The target is a flavin reductase from Micromonospora.

Target sequence: MSRPPRPHEPMRPLWRCRACGAQWPCQPARLSLLVQYRHDRAGLLVYLATVMSEAAAQLGQLGGPVRPAELTERFLTWARARD

Starting nanobody, numbered sequentially along the chain: EVQLVESGGGLVQPGGSLRLSCAASGRTSSIFIQAWFRQAPGQEREFVAGILVGFGILLYADSVRGRFTNSRDNSKNTLYLQMNSLRAEDTAVYYCAAIEVPDAPDYRSSSAVDYWGQGTLVTVSS

Predicted starting complex, target first:
């Protein structure tokens, strides 16, 4: 019997994907979120802004500068733009 | 602490327009969402419109989408609500709201709100 695949969830505090090791949100996580929130774009953006705020605090505590524009592109831009 | 002061309410005819303002003061850098809620007599406060501060993401209840427009002047920490095509069912006390804690499960719930203004009455009546 096959095991269920690992979910593409973030590992705190580095915010890497538990399944693939890429920066979270990875492409599979982005697609999953777009499907999950396909009828509630505003809800998706509020959720992503919430987790971005958590990630900014945790990544900042690890010693690197955390740039708001880079975090916005990583967490929000792919969910805002359709065109 | 955050203080919120609303203005711009009044009496208008159906189909008319009003512009509400909400000036925020105090620890305004901590505001995650600044929003408008409204309360009609005998009803609970309901979300109308809001903005994720710093990101410029506009949020609207379905009942007002297309008729109401949010905007924010970040230099004045002031949220505006342009209300067009007003209907009798828009009659309510309109409250400005601030949410500081981003962990609320539903930003549209009044229980997510950390600070309220005093309210401004909007009456839509012939």
């Amino acid at each position: 019997m096959s095991r269920p695949p690992r979910p593409h969830e973030p590992m705190r505090p580095l915010w890497r994907c538990r399944a693939c090791g890429a920066q979270w949100p990875c492409q599979p996580a982005r697609l999953s979120l777009l499907v999950q929130y396909r009828h509630d774009r505003a809800g998706l953006l509020v959720y992503l802004a919430t987790v971005m705020s958590e990630a900014a605090a945790q990544l900042g505590q690890l010693g690197g500068p955390v740039r708001p524009a880079e975090l916005t592109e990583r967490f929000l831009t792919w969910a805002r733009a359709r065109d | 602490e955050v203080q919120l002061v609303e203005s711009g309410g009044g009496l208008v005819q159906p189909g008319g327009s009003l512009r509400l303002s909400c000036a925020a003061s105090g620890r305004t850098s901590s505001i995650f969402i600044q929003a408008w809620f409204r309360q009609a007599p005998g009803q609970e406060r309901e979300f109308v419109a809001g903005i994720l501060v710093g990101f410029g993401i506009l949020l609207y209840a379905d009942s007002v989408r297309g008729r109401f427009t949010n905007s924010r002047d970040n230099s004045k920490n002031t949220l505006y609500l342009q209300m067009n095509s007003l209907r009798a069912e828009d009659t309510a006390v309109y409250y400005c709201a601030a949410i500081e804690v981003p962990d609320a499960p539903d930003y549209r719930s009044s229980s997510a709100v950390d600070y309220w203004g005093q309210g401004t009455l909007v009456t839509v009546s012939s």

Every structure and every effect on binding described here comes from computation, not from experiment.

## Mutant 1: position 57

The change I57F, in the binder's CDR2, lowers predicted affinity. Ile57 rests against the target's Leu45 and Arg80, whereas the phenylalanine mutant cannot be placed on the target with confidence. Both side chains are hydrophobic, so the likely difficulty is the size and flat shape of the ring. The starting design remains the baseline.

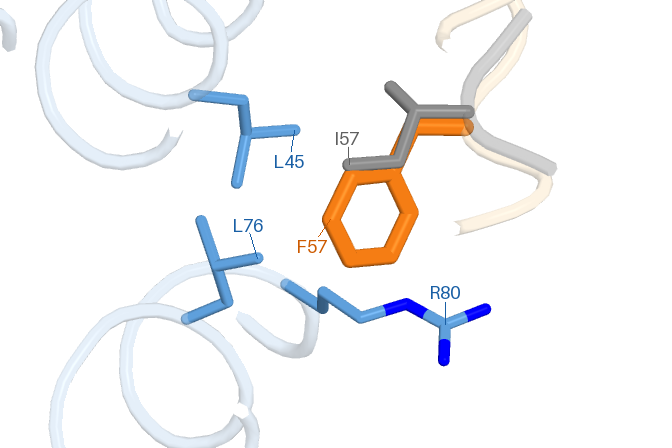
I57F beside target Leu45, Leu76 and Arg80, with the old side chain gray, the new one orange and the target's residues blue. In every panel, a dashed line is a polar contact in that particular model; the description keeps to bonds found in a majority of the models.

## Mutant 2: position 52

With L52F, also in CDR2, predicted affinity is lower. The binder's Leu52 meets Val46 on a target helix, a simple pairing of aliphatic groups. The mutant has no reliable binding pose, perhaps because a rigid ring needs more room than this spot offers. Leucine stays.

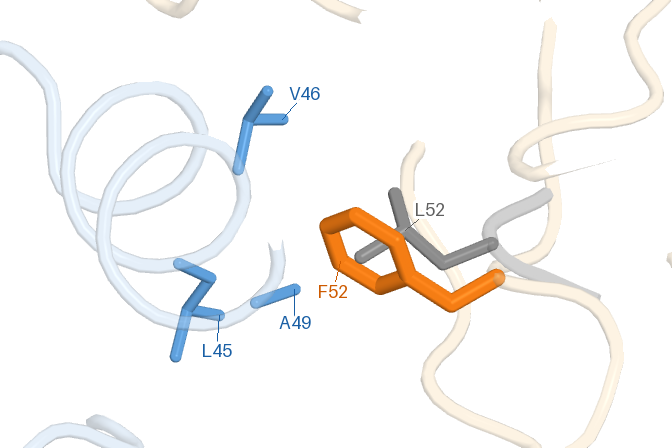
L52F with target Leu45, Val46 and Ala49.

## Mutant 3: positions 102 and 108

Together, the CDR3 changes P102L and R108V give lower predicted affinity. In the baseline, Pro102 touches the target's Thr50 and Arg108 forms a salt bridge with its Asp40. The mutant's placement is uncertain. Valine cannot pair with a carboxylate, and replacing proline may loosen the loop, but the two effects cannot be separated. Neither change is kept.

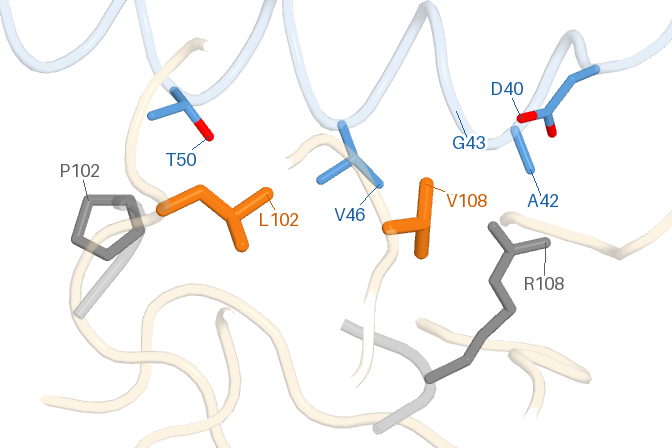
P102L and R108V with target Asp40, Ala42, Gly43, Val46 and Thr50.

## Mutant 4: position 107

Y107F in CDR3 raises predicted affinity. The binder's Tyr107 lies against the target's Val46; phenylalanine preserves that contact and also reaches Ala42. Without its hydroxyl, the ring may settle more easily against these nonpolar side chains. This mutant becomes the baseline.

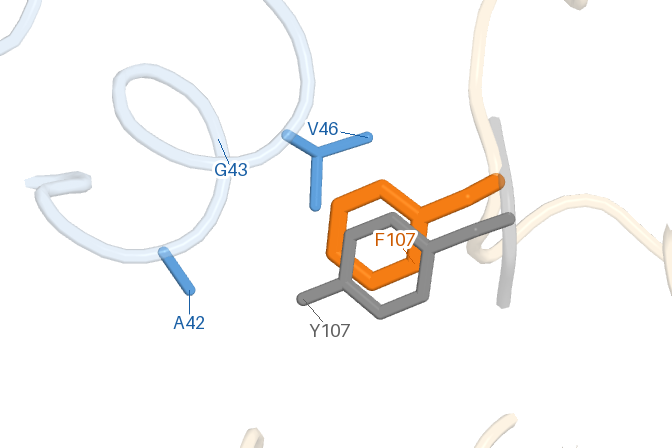
Y107F with target Ala42, Gly43 and Val46.

## Mutant 5: positions 55 and 57

Predicted affinity is far lower when F55T and I57E are combined in CDR2. The baseline's Phe55 covers the target's Ala49, Met52 and Leu76, and Ile57 leans on Arg80. Glutamate might seem a natural partner for that arginine, yet no dependable pose emerges. The pair probably strips too much hydrophobic surface from the loop, though neither change can be blamed individually. Both are discarded.

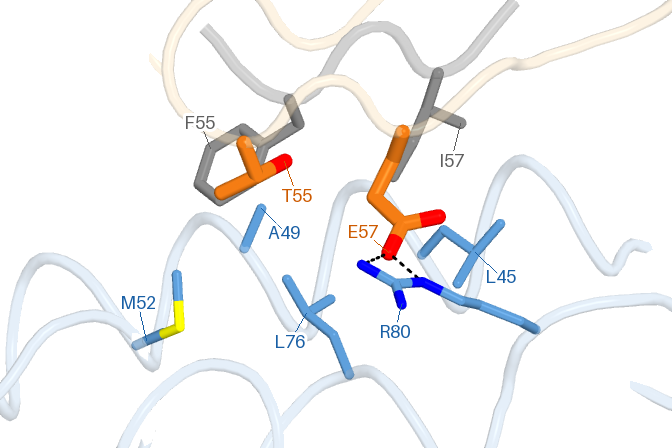
F55T and I57E with target Leu45, Ala49, Met52, Leu76 and Arg80.

## Mutant 6: position 52

L52F, now made alongside Phe107, leaves predicted affinity far below the baseline. Leu52 again starts in contact with the target's Val46, and again the phenylalanine version has no well-defined position. The same direction in two backgrounds strengthens the inference that the ring fits poorly here. The baseline keeps its leucine.

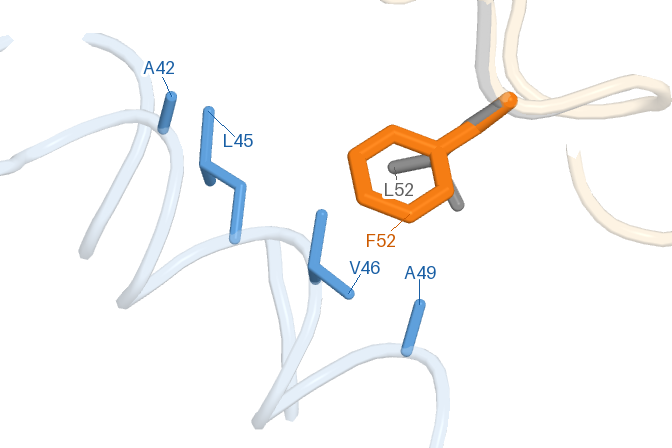
L52F, laid onto the earlier design's pose, with target Ala42, Leu45, Val46 and Ala49.

## Mutant 7: position 101

After V101I in CDR3, predicted affinity is essentially unchanged. Neither valine nor isoleucine holds a consistent contact with the target, so the extra methylene appears to have nothing to engage in this background. The change is not adopted.

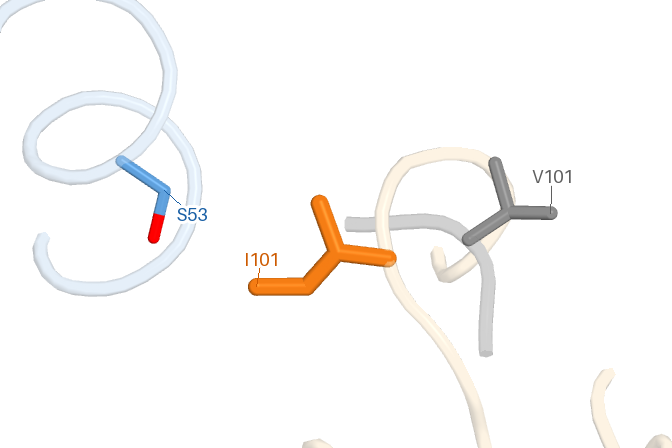
V101I with target Ser53.

## Mutant 8: positions 52 and 107

Pairing L52E with the reversion F107Y makes predicted affinity much lower. The binder's Leu52 and Phe107 both touch the target's Val46, with Phe107 extending to Ala42, while the mutant cannot be docked convincingly. Burying a carboxylate against valine would be costly, which makes Glu52 the stronger suspect. However, tyrosine has already compared unfavorably at 107 and may contribute. The baseline stands.

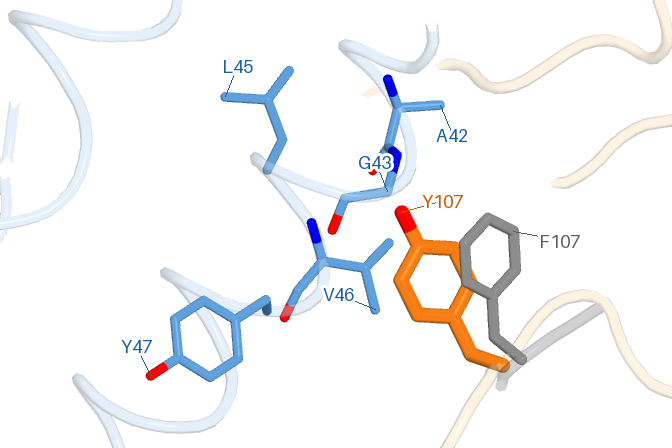
F107Y, laid onto the earlier design's pose, with target Ala42, Gly43, Leu45, Val46 and Tyr47.

## Mutant 9: position 105

The CDR3 change P105L brings higher predicted affinity. Contacts do not explain the gain, since neither the proline nor the leucine engages the target consistently. Proline restricts the backbone, so its removal may let the loop adopt a more suitable shape. The new baseline carries Leu105 and Phe107.

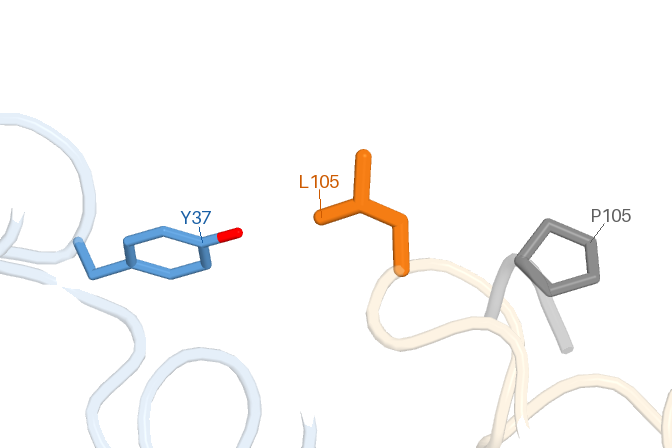
P105L with target Tyr37, the old binder laid onto the new pose.

## Mutant 10: position 55

F55I in CDR2 results in lower predicted affinity. Isoleucine reaches the same target residues as phenylalanine, namely Ala49, Met52 and Leu76, but the binder's Leu52 loses its contact with Val46. A smaller, branched side chain may cover this broad patch less fully and shift the neighboring part of the loop. Touching the same partners need not mean fitting them equally well, and Phe55 is retained.

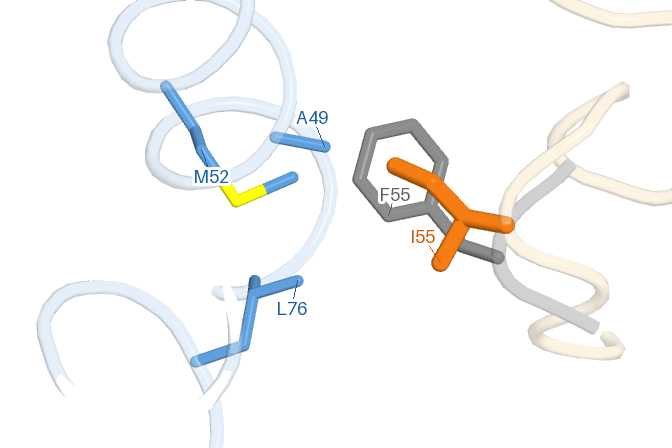
F55I with target Ala49, Met52 and Leu76.

## Mutant 11: position 104

Predicted affinity falls with A104V in CDR3. The binder's Ala104 sits against the target's Tyr47, whereas valine finds no lasting partner. Branching close to the backbone may move the loop away from a surface that a lone methyl group can approach. Alanine stays in the baseline.

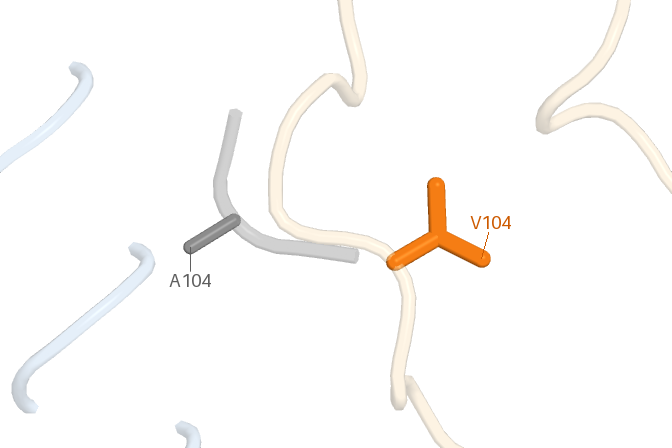
Close-up of A104V, with the old binder laid onto the new pose.

## Mutant 12: position 52

Making L52I leaves predicted affinity about level. Isoleucine maintains leucine's contact with the target's Val46 and adds Ala49, to no net benefit. Set beside the phenylalanine and glutamate mutants, this suggests that the site suits a medium-sized aliphatic side chain, with some freedom in its branching. The baseline continues with Leu52.

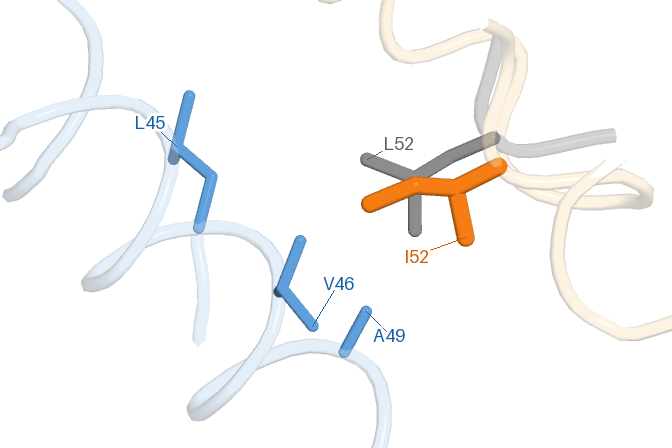
L52I with target Leu45, Val46 and Ala49.

## Mutant 13: position 101

V101I, this time in the presence of Leu105, gives higher predicted affinity. Neither the old nor the new side chain keeps hold of the target, so direct contacts offer no explanation. The same change was neutral with Pro105, which suggests that its effect depends on the conformation of CDR3. Ile101 joins Leu105 and Phe107 in the baseline.

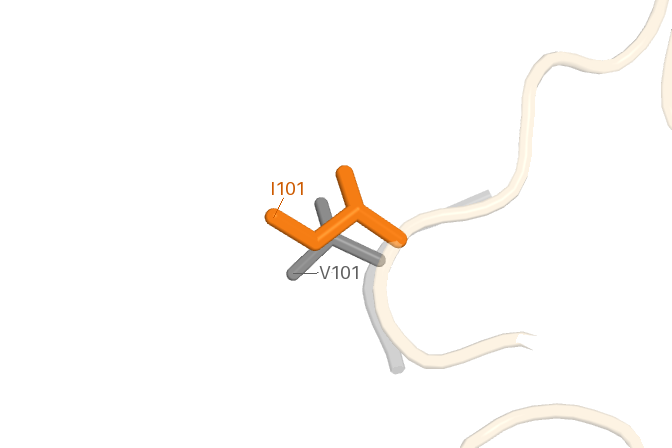
Close-up of V101I in the binder.

## Mutant 14: positions 102 and 107

With P102R and F107Y made together, predicted affinity is higher. Pro102 touches the target's Val46 and Thr50, but its arginine replacement has no stable partner. Tyr107 keeps Val46 and gives up Ala42.

The gains appear elsewhere in the binder: Leu59 now meets the target's Val46, Ile101 meets Thr50, and Leu105 meets Tyr47. Meanwhile, Leu52 lets go of Ala49, and Ala104 withdraws from Gly43 and Tyr47. CDR3 seems to resettle so that its larger aliphatic side chains face the helix. Neither change can take the credit alone, and both enter the baseline.

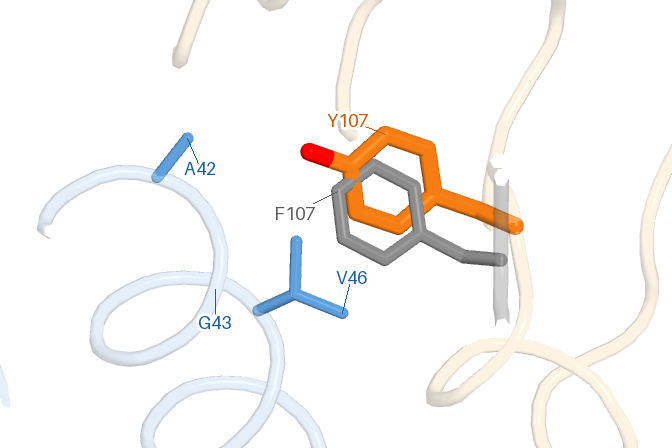
F107Y with target Ala42, Gly43 and Val46.

## Mutant 15: position 32

F32M, in CDR1, sharply lowers predicted affinity. The binder's Phe32 spans the target's Ala49 and Thr50, while methionine retains only Ala49. A slender, flexible chain is probably a poor substitute for a flat ring lying across these small helix residues. Phenylalanine is kept.

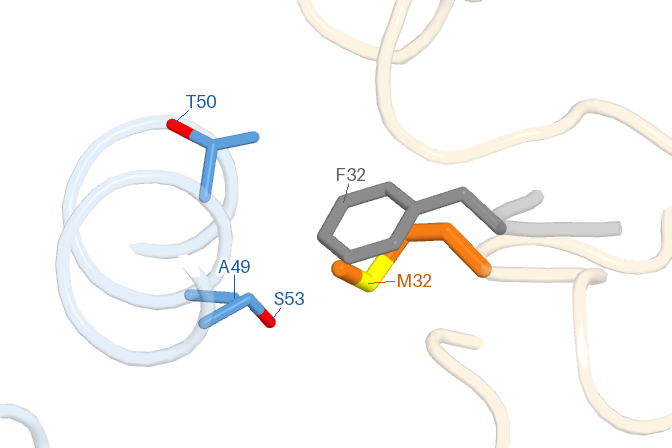
F32M with target Ala49, Thr50 and Ser53.

## Mutant 16: positions 57 and 104

The combination of I57Q and A104V has far lower predicted affinity. The baseline's Ile57 bridges the target's Leu45 and Leu76, but glutamine reaches only Leu45. Ala104 merely grazes Val46 and Thr50, and valine makes a firmer contact with Val46. A polar amide plausibly suits the leucine patch poorly, although A104V was unfavorable alone in an earlier background and may share responsibility. Neither change is carried forward.

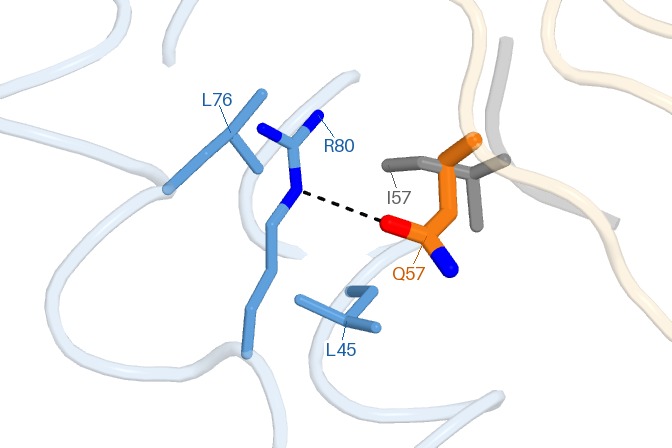
I57Q with target Leu45, Leu76 and Arg80.

## Mutant 17: positions 32 and 104

For F32Y together with A104L, predicted affinity is much lower. Tyr32 trades phenylalanine's nonpolar contacts with the target's Ala49 and Thr50 for hydrogen bonds to Thr50, including its backbone. Leu104 loses alanine's light touch on Val46 and Thr50, and the binder's Leu105 parts from Tyr47. New hydrogen bonds may not repay the cost of shedding water and disturbing the fit, but the loss cannot be assigned to either change. The baseline is unaltered.

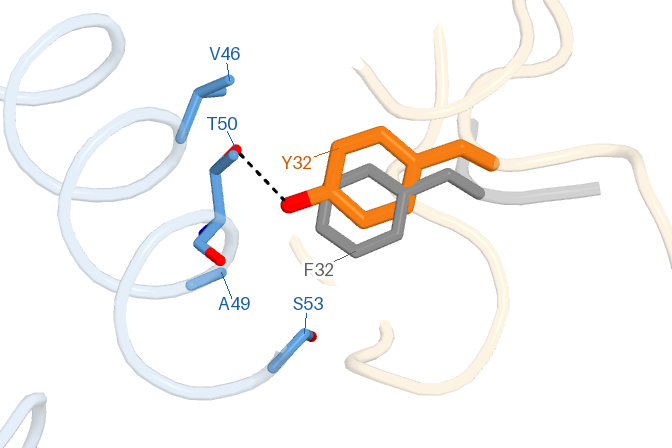
F32Y with target Val46, Ala49, Thr50 and Ser53.

## The resulting design

The best design overall is mutant 14. It differs from the start by V101I, P102R and P105L, all in CDR3, with position 107 back at tyrosine. Its predicted affinity is far higher than the starting design's, and its interface is modelled with confidence.

Final sequence: EVQLVESGGGLVQPGGSLRLSCAASGRTSSIFIQAWFRQAPGQEREFVAGILVGFGILLYADSVRGRFTNSRDNSKNTLYLQMNSLRAEDTAVYYCAAIEIRDALDYRSSSAVDYWGQGTLVTVSS

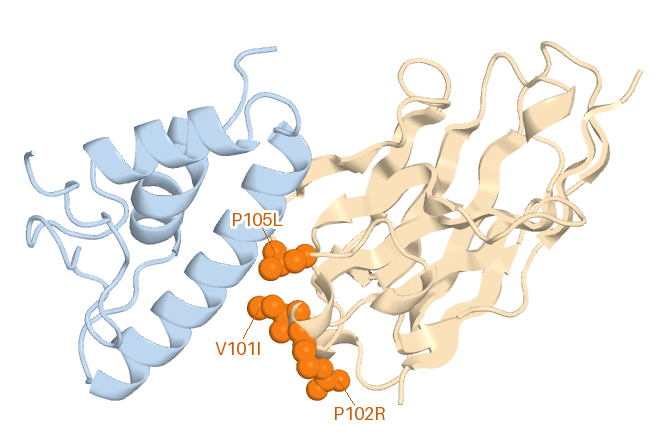
The final complex, with the target pale blue, the binder pale orange and the side chains that differ from the start as orange spheres.

## What this target wants

The predictions favor a largely hydrophobic binding surface centered on the target's Val46, which the binder surrounds with Leu52, Leu59, Leu105 and Tyr107. Position 52 accepts leucine or isoleucine, and position 107 works with either aromatic residue tried, the preference apparently depending on the rest of CDR3.

Around this center, they favor phenylalanine at 32 over the target's Ala49 and Thr50, phenylalanine at 55 over Ala49, Met52 and Leu76, and isoleucine at 57 against Leu45 and Leu76. In CDR3, Ile101 and Leu105 supply aliphatic contacts to Thr50 and Tyr47, in a loop that has lost the prolines at 102 and 105 and keeps a small alanine at 104. Arg108 provides the salt bridge to the target's Asp40, although its contribution is never tested alone.

The changes to avoid, by these predictions, are phenylalanine at 52 or 57, a nonaromatic replacement at 32 or 55, and added bulk at 104. Polar or charged groups at 32, 52, 55 and 57 also look unfavorable, though that evidence comes only from paired changes.